The target is the STAS domain-containing protein from Propionispora, possibly one domain of the full protein: MSIWSKLDFRQVTITVSGEMFAEHVDMLKHNLLDRLQYGYHRVLLDMNSVREFPVSLIAVLAELRQRFAKHGGELVIDYQNGMIREWDS
The binder is a nanobody, numbered sequentially along the chain shown, and this starting design is the first template: QVQLVESGGGLVQAGGSLRLSCVVSGSISSSNAMGWYRQAPGKQRELVAAILSGRLTAYVDSVKGRFTISKDNAKKTVYLQMNSLKPEDTADYFCNLDKGVSSSSDVWGQGTQVTVSS

Computed backbone of the complex, before any changes:
């Protein structure tokens, strides 16, 4: 699993690629919580290059989206060339 | 207040199929996440399938290719289509809306029993 980040116009883009296992889910969770703690309340998580991930990722992403929303921000997930937004669809 | 009602369980022969339904009532979760969990007697409840925002789906290895999670937003219903059922799939099945950051996120329905006979 590879993690890359880019800051562009008040939005941090984090790109994940490859196969994710349980330890990678935990690493991603901590990475995103660190961003939230340091004031990056708008994050785009690009998962378009992820080939496989464990079911535990869904629960973690759901928790994180609630955490970002509580801070007035948003965690947007880009997967299969479609944006997953809490309130857009 | 969110309420979750599971249905569709029953007794089925190995190799058979069942479709579980989870009707969600009350306030909608901000995460739009739903999961199907199962618990066999004497075992811990485990997450077997999950869906986020109707599009991101994942499964544990033991059910991949056999189970399909889906969501009907208009009916506020989440489904678990279970095909090629095996005796080890025997369990109580529960849906849960999501896991929040507070203790109140532990709301569970009554579940629906699935029994797979050989």
């Amino acid at each position: 699993m590879s993690i890359w980040s880019k800051l562009d116009f008040r939005q941090v883009t984090i790109t994940v690629s490859g196969e994710m296992f349980a330890e990678h889910v935990d690493m991603l969770k901590h990475n995103l919580l660190d961003r939230l703690q340091y004031g990056y309340h708008r994050v785009l998580l690009d998962m378009n290059s992820v080939r496989e991930f464990p079911v535990s990722l869904i629960a973690v992403l759901a928790e994180l989206r609630q955490r970002f929303a509580k801070h007035g921000g948003e965690l947007v997930i880009d997967y299969q060339n479609g944006m997953i937004r809490e309130w857009d669809s | 207040q969110v309420q979750l009602v599971e249905s569709g369980g029953g007794l089925v022969q190995a190799g058979g199929s069942l479709r579980l339904s989870c009707v969600v009532s009350g306030s909608i979760s901000s995460s739009n996440a739903m999961g199907w969990y199962r618990q066999a007697p004497g075992k811990q409840r485990e997450l077997v399938a999950a869906i986020l925002s109707g599009r991101l789906t994942a499964y544990v290895d033991s059910v991949k290719g056999r189970f399909t999670i889906s969501k009907d937003n208009a009916k506020k219903t989440v489904y678990l289509q279970m095909n090629s059922l095996k005796p080890e799939d025997t369990a109580d099945y529960f849906c849960n809306l999501d896991k929040g950051v507070s203790s109140s996120s532990d709301v569970w329905g009554q579940g629906t029993q699935v029994t797979v006979s050989s």
All structures and binding outcomes here are computer estimates drawn from modelled interfaces; none has been measured in a laboratory.

Q: Ala50 and Thr57 sit in CDR2, and Lys99 in CDR3. What happens in the mutant A50W/T57W/K99F, which puts a large aromatic ring at all three?

A: The mutant ranks far worse, and the template stays. Before the change, Ala50 rests against the target's Ile58, while Thr57 and Lys99 only graze the target's Phe53 and Gln66. Afterwards the model finds no reliable placement for the binder. Three bulky rings probably ask for more space than this surface offers, though the trio can't show which one matters most.

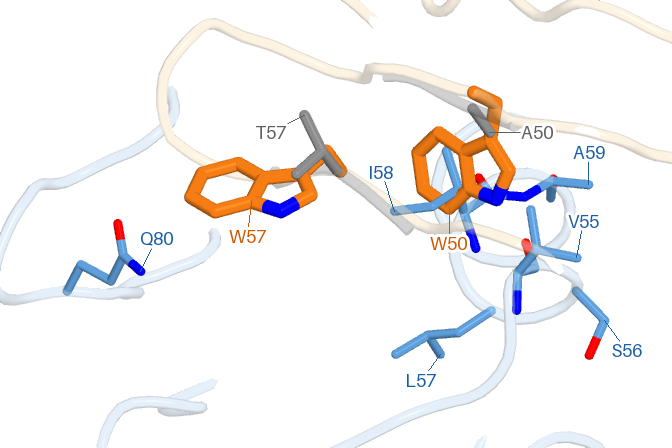
A50W and T57W near the target's Val55, Ile58 and Gln80, with the old side chains in gray, the new ones in orange and the target's residues in blue. The close-ups each come from a single predicted structure, whose polar contacts are dashed; the description keeps to bonds found in a majority of the models.

Q: Next come A33Y in CDR1 and A58Y in CDR2. How does a pair of tyrosines fare?

A: The predicted effect is strongly negative, so the template is unchanged. Ala58 starts out packed among the target's Phe53, Val55 and Ile58, whereas Ala33 makes only slight contact with the target's Ala62. With both tyrosines in place, the model loses its dependable pose. Size is the likely problem, but the pair leaves open which tyrosine does the harm.

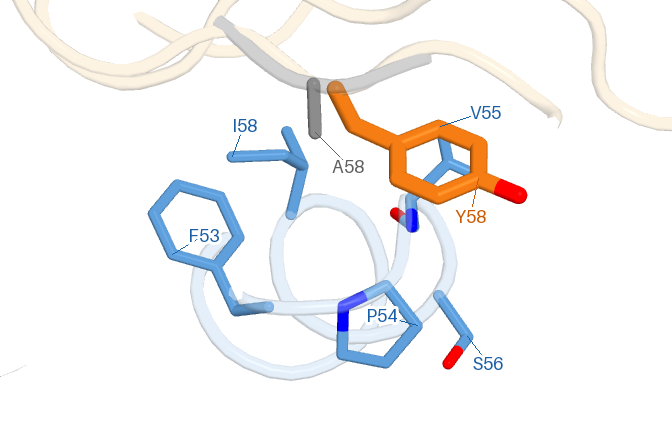
A58Y laid onto the earlier pose, beside the target's Phe53, Val55 and Ile58.

Q: Leu56 and Tyr59 are both in CDR2. What does the mutant L56V/Y59F do, with one side chain shortened and the other stripped of its hydroxyl?

A: A large predicted loss; the template holds. Leu56 packs on the target's Phe53, Ile58 and Tyr79, while Tyr59 has only a marginal contact with the target's Val55. No trustworthy pose remains in the mutant. Valine is smaller than leucine and may fill this greasy site less well, but Y59F could also contribute.

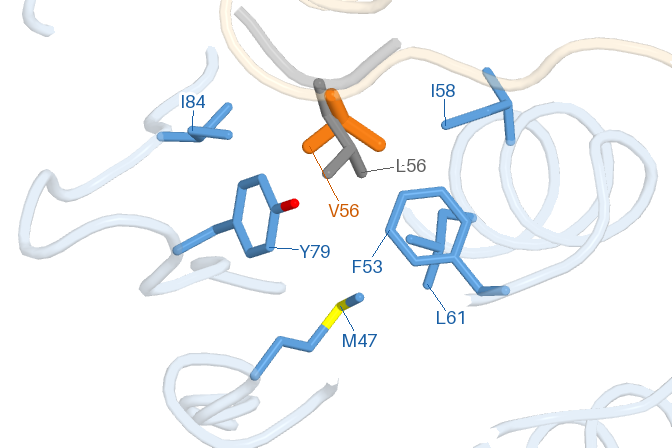
L56V laid onto the earlier pose, among the target's Phe53, Ile58 and Tyr79.

Q: Arg55, in CDR2, now changes alone. What does R55K do, keeping the positive charge but altering the group that carries it?

A: Predicted affinity is about level with the template, which is kept. Arg55 packs on the target's Gly82 and Ile84, and its side chain hydrogen-bonds to the backbone of the target's Met83. Lys55 retains only a light touch on Ile84. The modelled contacts shrink while the ranking hardly moves, and they don't explain why.

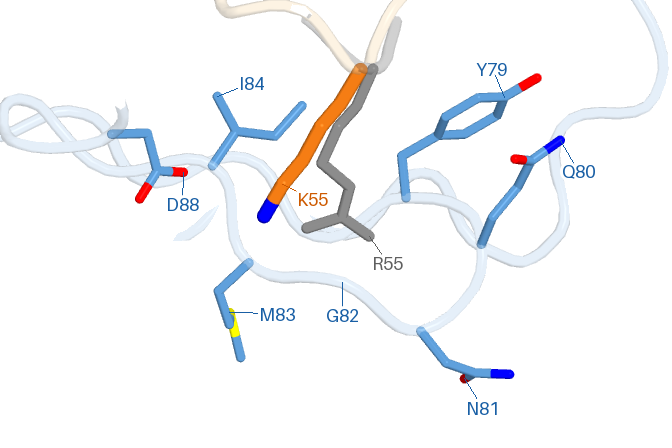
R55K near the target's Gly82, Met83 and Ile84.

Q: What if position 55 takes a negative charge instead, alongside changes at two other sites: S30G in CDR1, with R55D and A58L in CDR2?

A: This mutant comes out far behind in the prediction, and the template survives. It gives up the arginine's contacts with the target's Gly82, Met83 and Ile84, and it enlarges the alanine packed against Phe53, Val55 and Ile58. Ser30 was only brushing the target's Glu86. The binder no longer has a confident placement. Reversing the charge at 55 may hurt, but A58L is an equally open suspect.

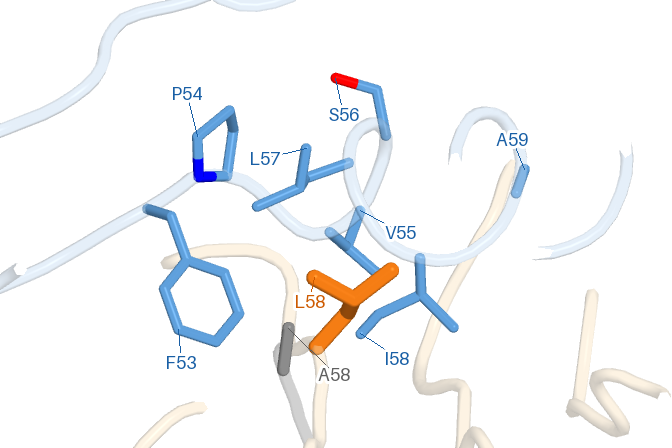
A58L laid onto the earlier pose, near the target's Phe53, Val55 and Ile58.

Q: Consider S30Q in CDR1 with A58D in CDR2. Can position 58 carry a charge?

A: Not in this pairing: the predicted loss is large, and the template remains. Ala58 lies against the target's Phe53, Val55 and Ile58, all nonpolar, and the modelled pose breaks down once both substitutions are made. An aspartate is probably costly to bury in such company. Ser30 has little contact to lose, yet S30Q isn't formally cleared.

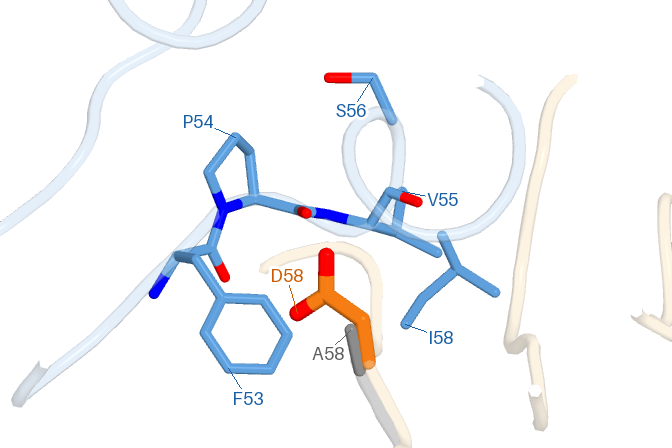
A58D laid onto the earlier pose, facing the target's Phe53, Val55 and Ile58.

Q: Three neighbours in CDR2 change together in I51N/L52T/S53P. What does the stretch tolerate?

A: Not this set; the mutant ranks far worse and is dropped. Leu52 packs on the target's Leu61, Ser53 hydrogen-bonds to the target's Arg65, and Ile51 lightly meets Ile58. The model can't place the altered loop with confidence. The substitutions trade away greasy surface and, at 53, a hydroxyl, which plausibly weakens the fit, but their separate shares are unknown.

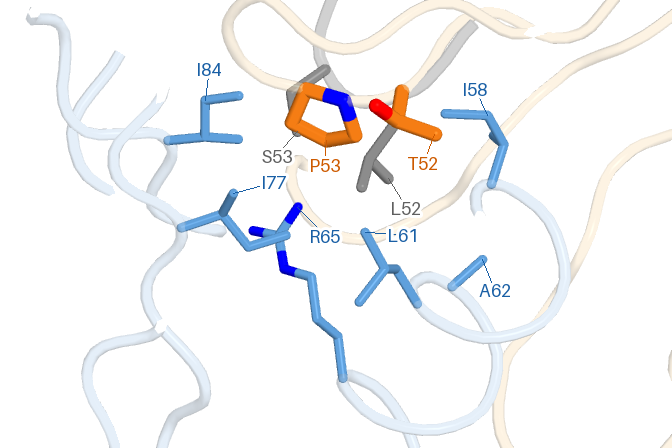
L52T and S53P laid onto the earlier pose, near the target's Leu61, Arg65 and Ile84.

Q: The mutant S53D/A58L/V101G spans CDR2 and CDR3. Does an acid facing the target's Arg65 bring a benefit?

A: None shows, because predicted affinity is far lower and the template stands. Ser53 already hydrogen-bonds to Arg65, so opposite charges might look attractive on paper. But the same mutant enlarges Ala58 and removes the Val101 side chain that packs on the target's Arg67. No reliable pose emerges, and the bundle hides any effect of S53D itself.

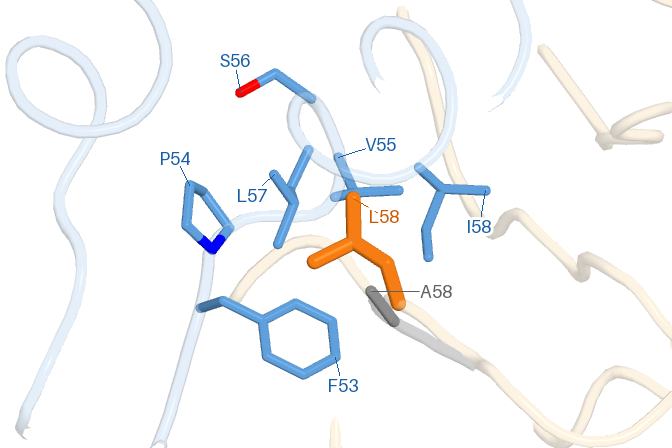
A58L laid onto the earlier pose, beside the target's Phe53, Val55 and Ile58.

Q: Now A58I stands alone. Does a greasy side chain suit this greasy neighbourhood?

A: The predicted effect is strongly negative, and the template keeps its alanine. Ala58 packs on the target's Phe53, Val55 and Ile58; with isoleucine there, the confident pose disappears. Since this substitution acts alone, the loss belongs to it. Isoleucine matches the polarity of its surroundings, so its greater bulk is the likelier fault.

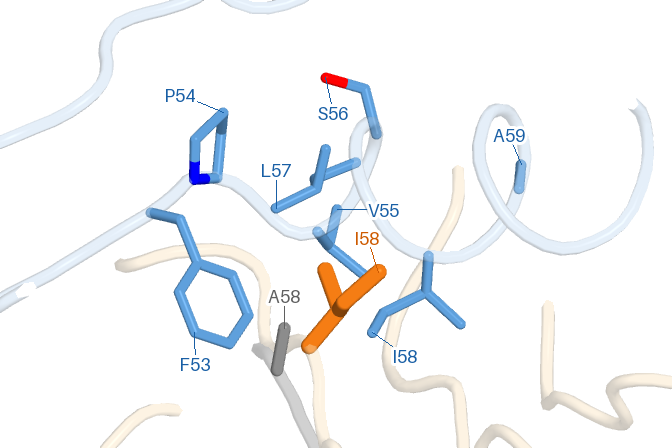
A58I laid onto the earlier pose, among the target's Phe53, Val55 and Ile58.

Q: L56M and T57F alter adjacent CDR2 residues. What does this more flexible side chain at 56, joined by a ring at 57, achieve?

A: A predicted gain, and this mutant becomes the template. Leu56 touched the target's Phe53, Ile58 and Tyr79; Met56 reaches those and also Met47, Leu57, Leu61 and Ile84. Phe57 still makes only marginal contact, with Phe53 and Ile58. Methionine's long, flexible, nonpolar chain probably suits the pocket, though the two substitutions were never separated.

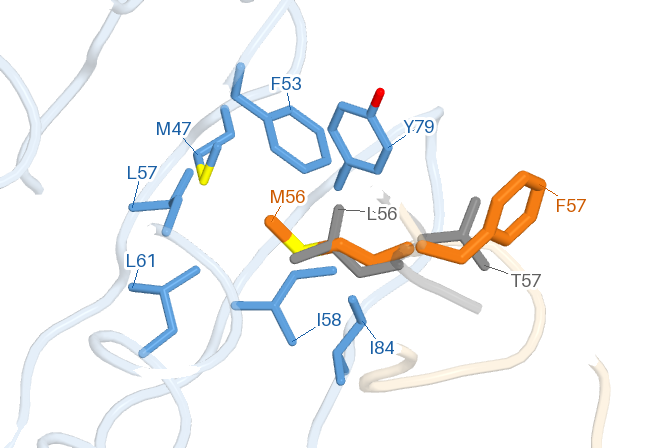
L56M and T57F near the target's Met47, Phe53, Leu61, Tyr79 and Ile84.

Q: Against this new template, what does S53D/M56L do, returning leucine to position 56 and placing an acid at 53?

A: It ranks far worse, so Ser53 and Met56 stay. In the template, Ser53 packs on the target's Ile84, and Met56 has its wide set of nonpolar contacts. Both lose their dependable placement. Leucine at 56 was workable in the starting design, so the acid beside a greasy residue may be the heavier burden, but the pair doesn't prove it.

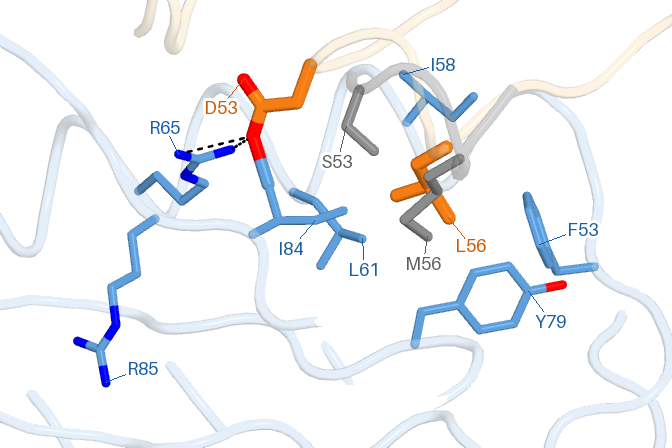
S53D and M56L near the target's Phe53, Arg65, Tyr79 and Ile84.

Q: Asp98, in CDR3, has no steady contact with the target. What follows from D98V?

A: The mutant comes out ahead in the prediction and is carried forward as the template. Val98 now packs on the target's Ala59, where the aspartate had no lasting partner. The binder's Met34 loses its contact with the target's Trp87 at the same time. Replacing a charge with a small nonpolar group likely suits the alanine surface.

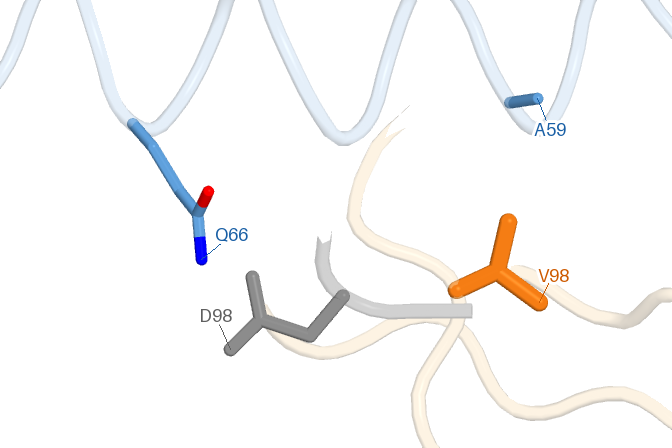
D98V near the target's Ala59 and Gln66.

Q: Ser53 changes by itself in S53F. Does a large ring in CDR2 find something to hold?

A: It does, yet the mutant ranks worse, and serine is retained. Phe53 packs on the target's Arg65 and Ile84, where Ser53 touched only Ile84. Arg55 even gains side-chain hydrogen bonds to the backbone of the target's Tyr79 and Gly82. These added contacts don't explain the predicted loss; a longer contact list isn't always a better interface.

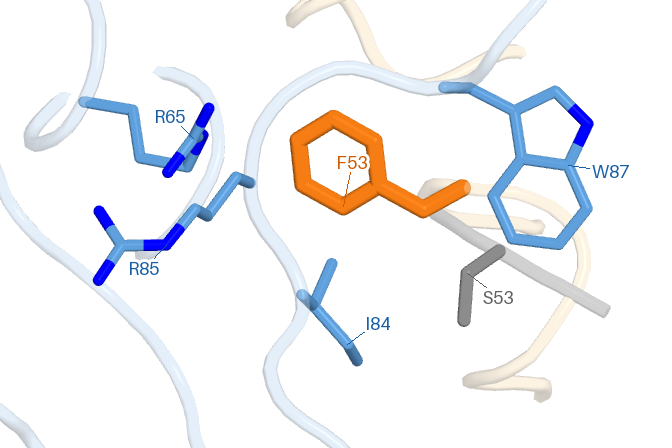
S53F near the target's Arg65, Ile84 and Trp87.

Q: What happens when two acids arrive together, S31D in CDR1 and A58D in CDR2?

A: Predicted affinity is far lower, and the template is unaffected. Ser31 packs on the target's Glu86 and hydrogen-bonds to its backbone, while Ala58 sits against Phe53 and Val55. The mutant has no confident pose. Asp31 would put like charge near Glu86, a plausible penalty, but A58D came along and may account for much of the loss.

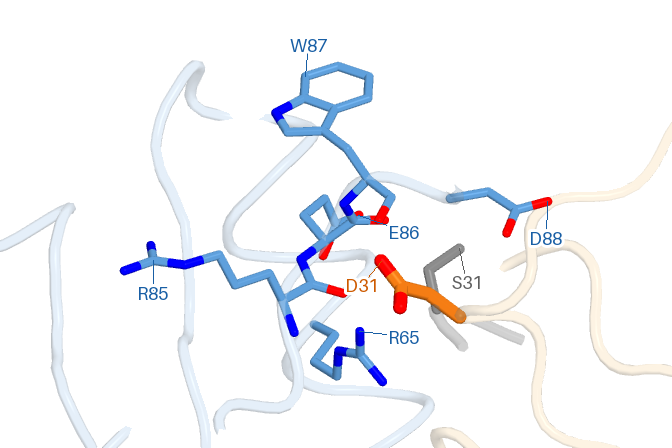
S31D laid onto the earlier pose, near the target's Glu86, Trp87 and Asp88.

Q: The mutant L52F/Y59W/V98P enlarges two CDR2 side chains and puts proline into CDR3. How is it received?

A: Poorly: the predicted loss is large, and all three template residues remain. Leu52 packs on the target's Ile58, Val98 on Ala59, and Tyr59 barely meets Val55. None of the replacements is placed reliably. The added aromatic bulk may fit badly, but the contacts can't divide the blame.

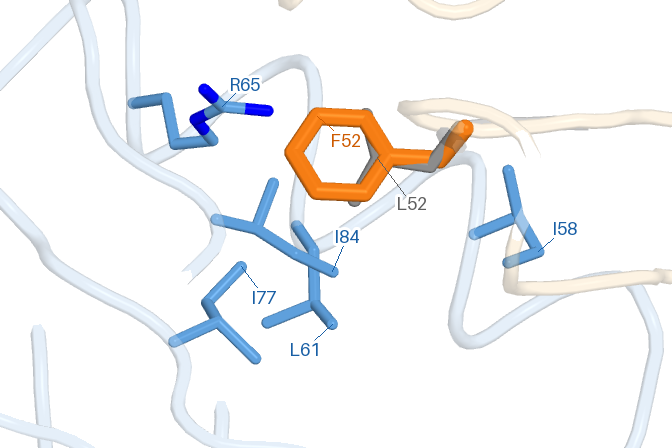
L52F laid onto the earlier pose, near the target's Ile58, Leu61 and Ile84.

Q: I28L in CDR1, F57Y in CDR2 and V101W in CDR3 come together. Does a tryptophan at 101 pay its way?

A: The ranking is essentially unchanged, so the template isn't replaced. Trp101 packs on the target's Lys29, Leu33, Val60, Glu63, Leu64 and Arg67, far more than Val101 touched, and its backbone hydrogen-bonds to Glu63. Leu28 gains packing on Trp87, while Tyr57 still only skims Phe53 and Ile58. The contacts don't explain why so much new surface brings no predicted gain.

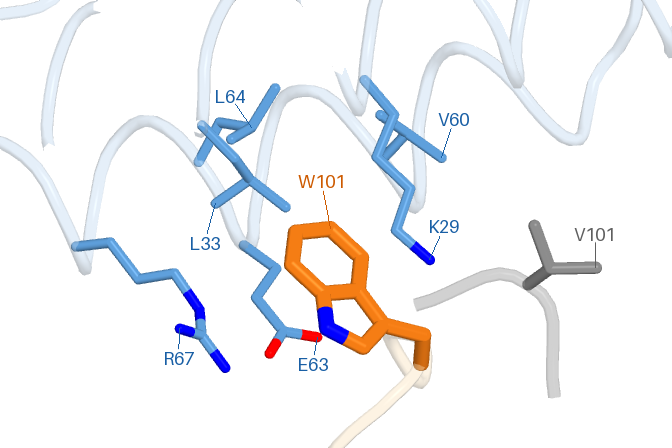
V101W near the target's Lys29, Leu33, Glu63, Leu64 and Arg67.

Q: S30D and S31I in CDR1 join G54K in CDR2. What does this mixture of charge and grease do?

A: It ranks better and becomes the template. Ser31 had its contacts with the target's Glu86; Ile31 packs on Trp87 instead, a sensible match of nonpolar groups. Asp30 and Lys54 make no steady contact. Elsewhere, the binder's Met34 packs on Trp87, and Asn32 and Leu52 on the target's Ala62. Ile31 is the most visible contributor, but the gain belongs to the trio.

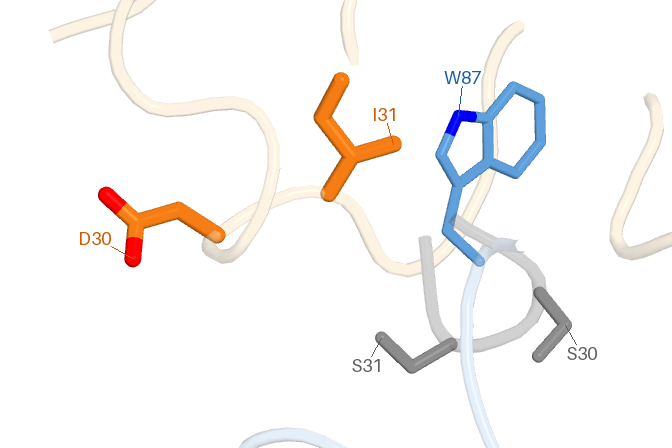
S30D and S31I near the target's Trp87.

Q: I28G in CDR1 and S102A in CDR3 trim two side chains. Can they be spared?

A: Not together, for the mutant ranks far worse and the template stays. Ile28 has no steady contact with the target, and Ser102 only grazes Gln66, yet the predicted pose shifts. The lost contacts are too slight to explain this. Glycine may loosen the CDR1 loop, but that is a guess.

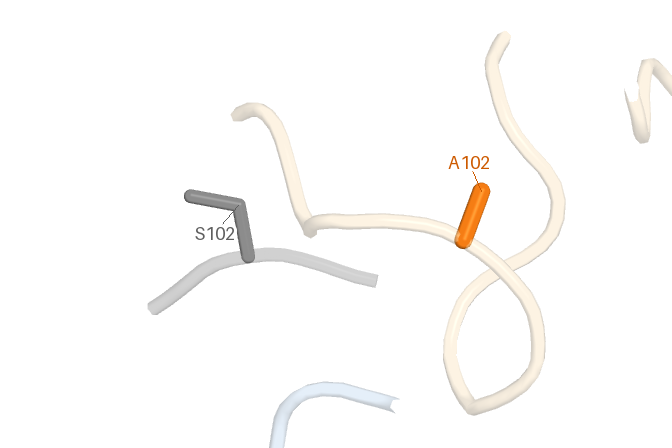
S102A with the old binder laid onto the new pose, where no target residue is close enough to be drawn.

The last template is therefore the best design, predicted to rank far better than the start. It carries S30D/S31I/G54K/L56M/T57F/D98V: QVQLVESGGGLVQAGGSLRLSCVVSGSISDINAMGWYRQAPGKQRELVAAILSKRMFAYVDSVKGRFTISKDNAKKTVYLQMNSLKPEDTADYFCNLVKGVSSSSDVWGQGTQVTVSS

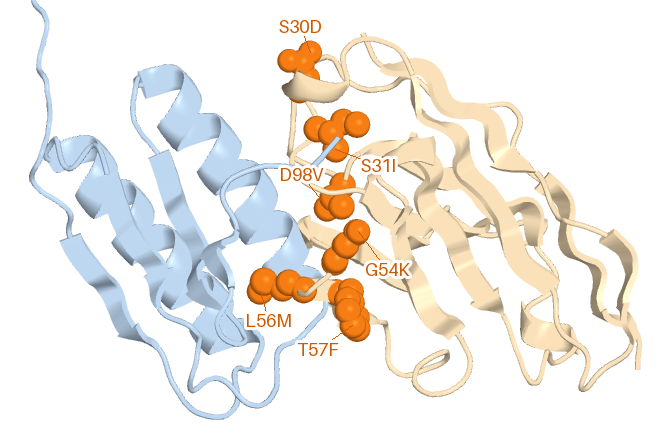
The whole final complex, with the target in pale blue, the binder in pale orange and the side chains that differ from the start as orange spheres.

What, then, does this target want from a binder? The predictions favor a nonpolar CDR2 core. Position 56 suits a long, flexible, greasy side chain such as methionine, which meets the target's Phe53, Ile58, Leu61, Tyr79 and Ile84. Position 58 should stay small: isoleucine alone is enough to spoil the pose, and every mutant with a larger or charged residue there ranks far worse. Leu52 is best kept, though its replacements were tested only in company. Ser53 is also worth keeping; phenylalanine alone ranks worse, while proline and aspartate fail only within groups.

Around that core, a small nonpolar residue at 98 suits the target's Ala59, and a nonpolar one at 31 appears to suit Trp87. Position 55 accepts arginine or lysine in the starting design; aspartate there is doubtful. Lys64, which forms a salt bridge with the target's Glu52, was never varied and is sensibly left alone. Above all, the predictions advise against adding bulk or charge to the tight CDR2 surface, and against judging a mutant by its number of contacts.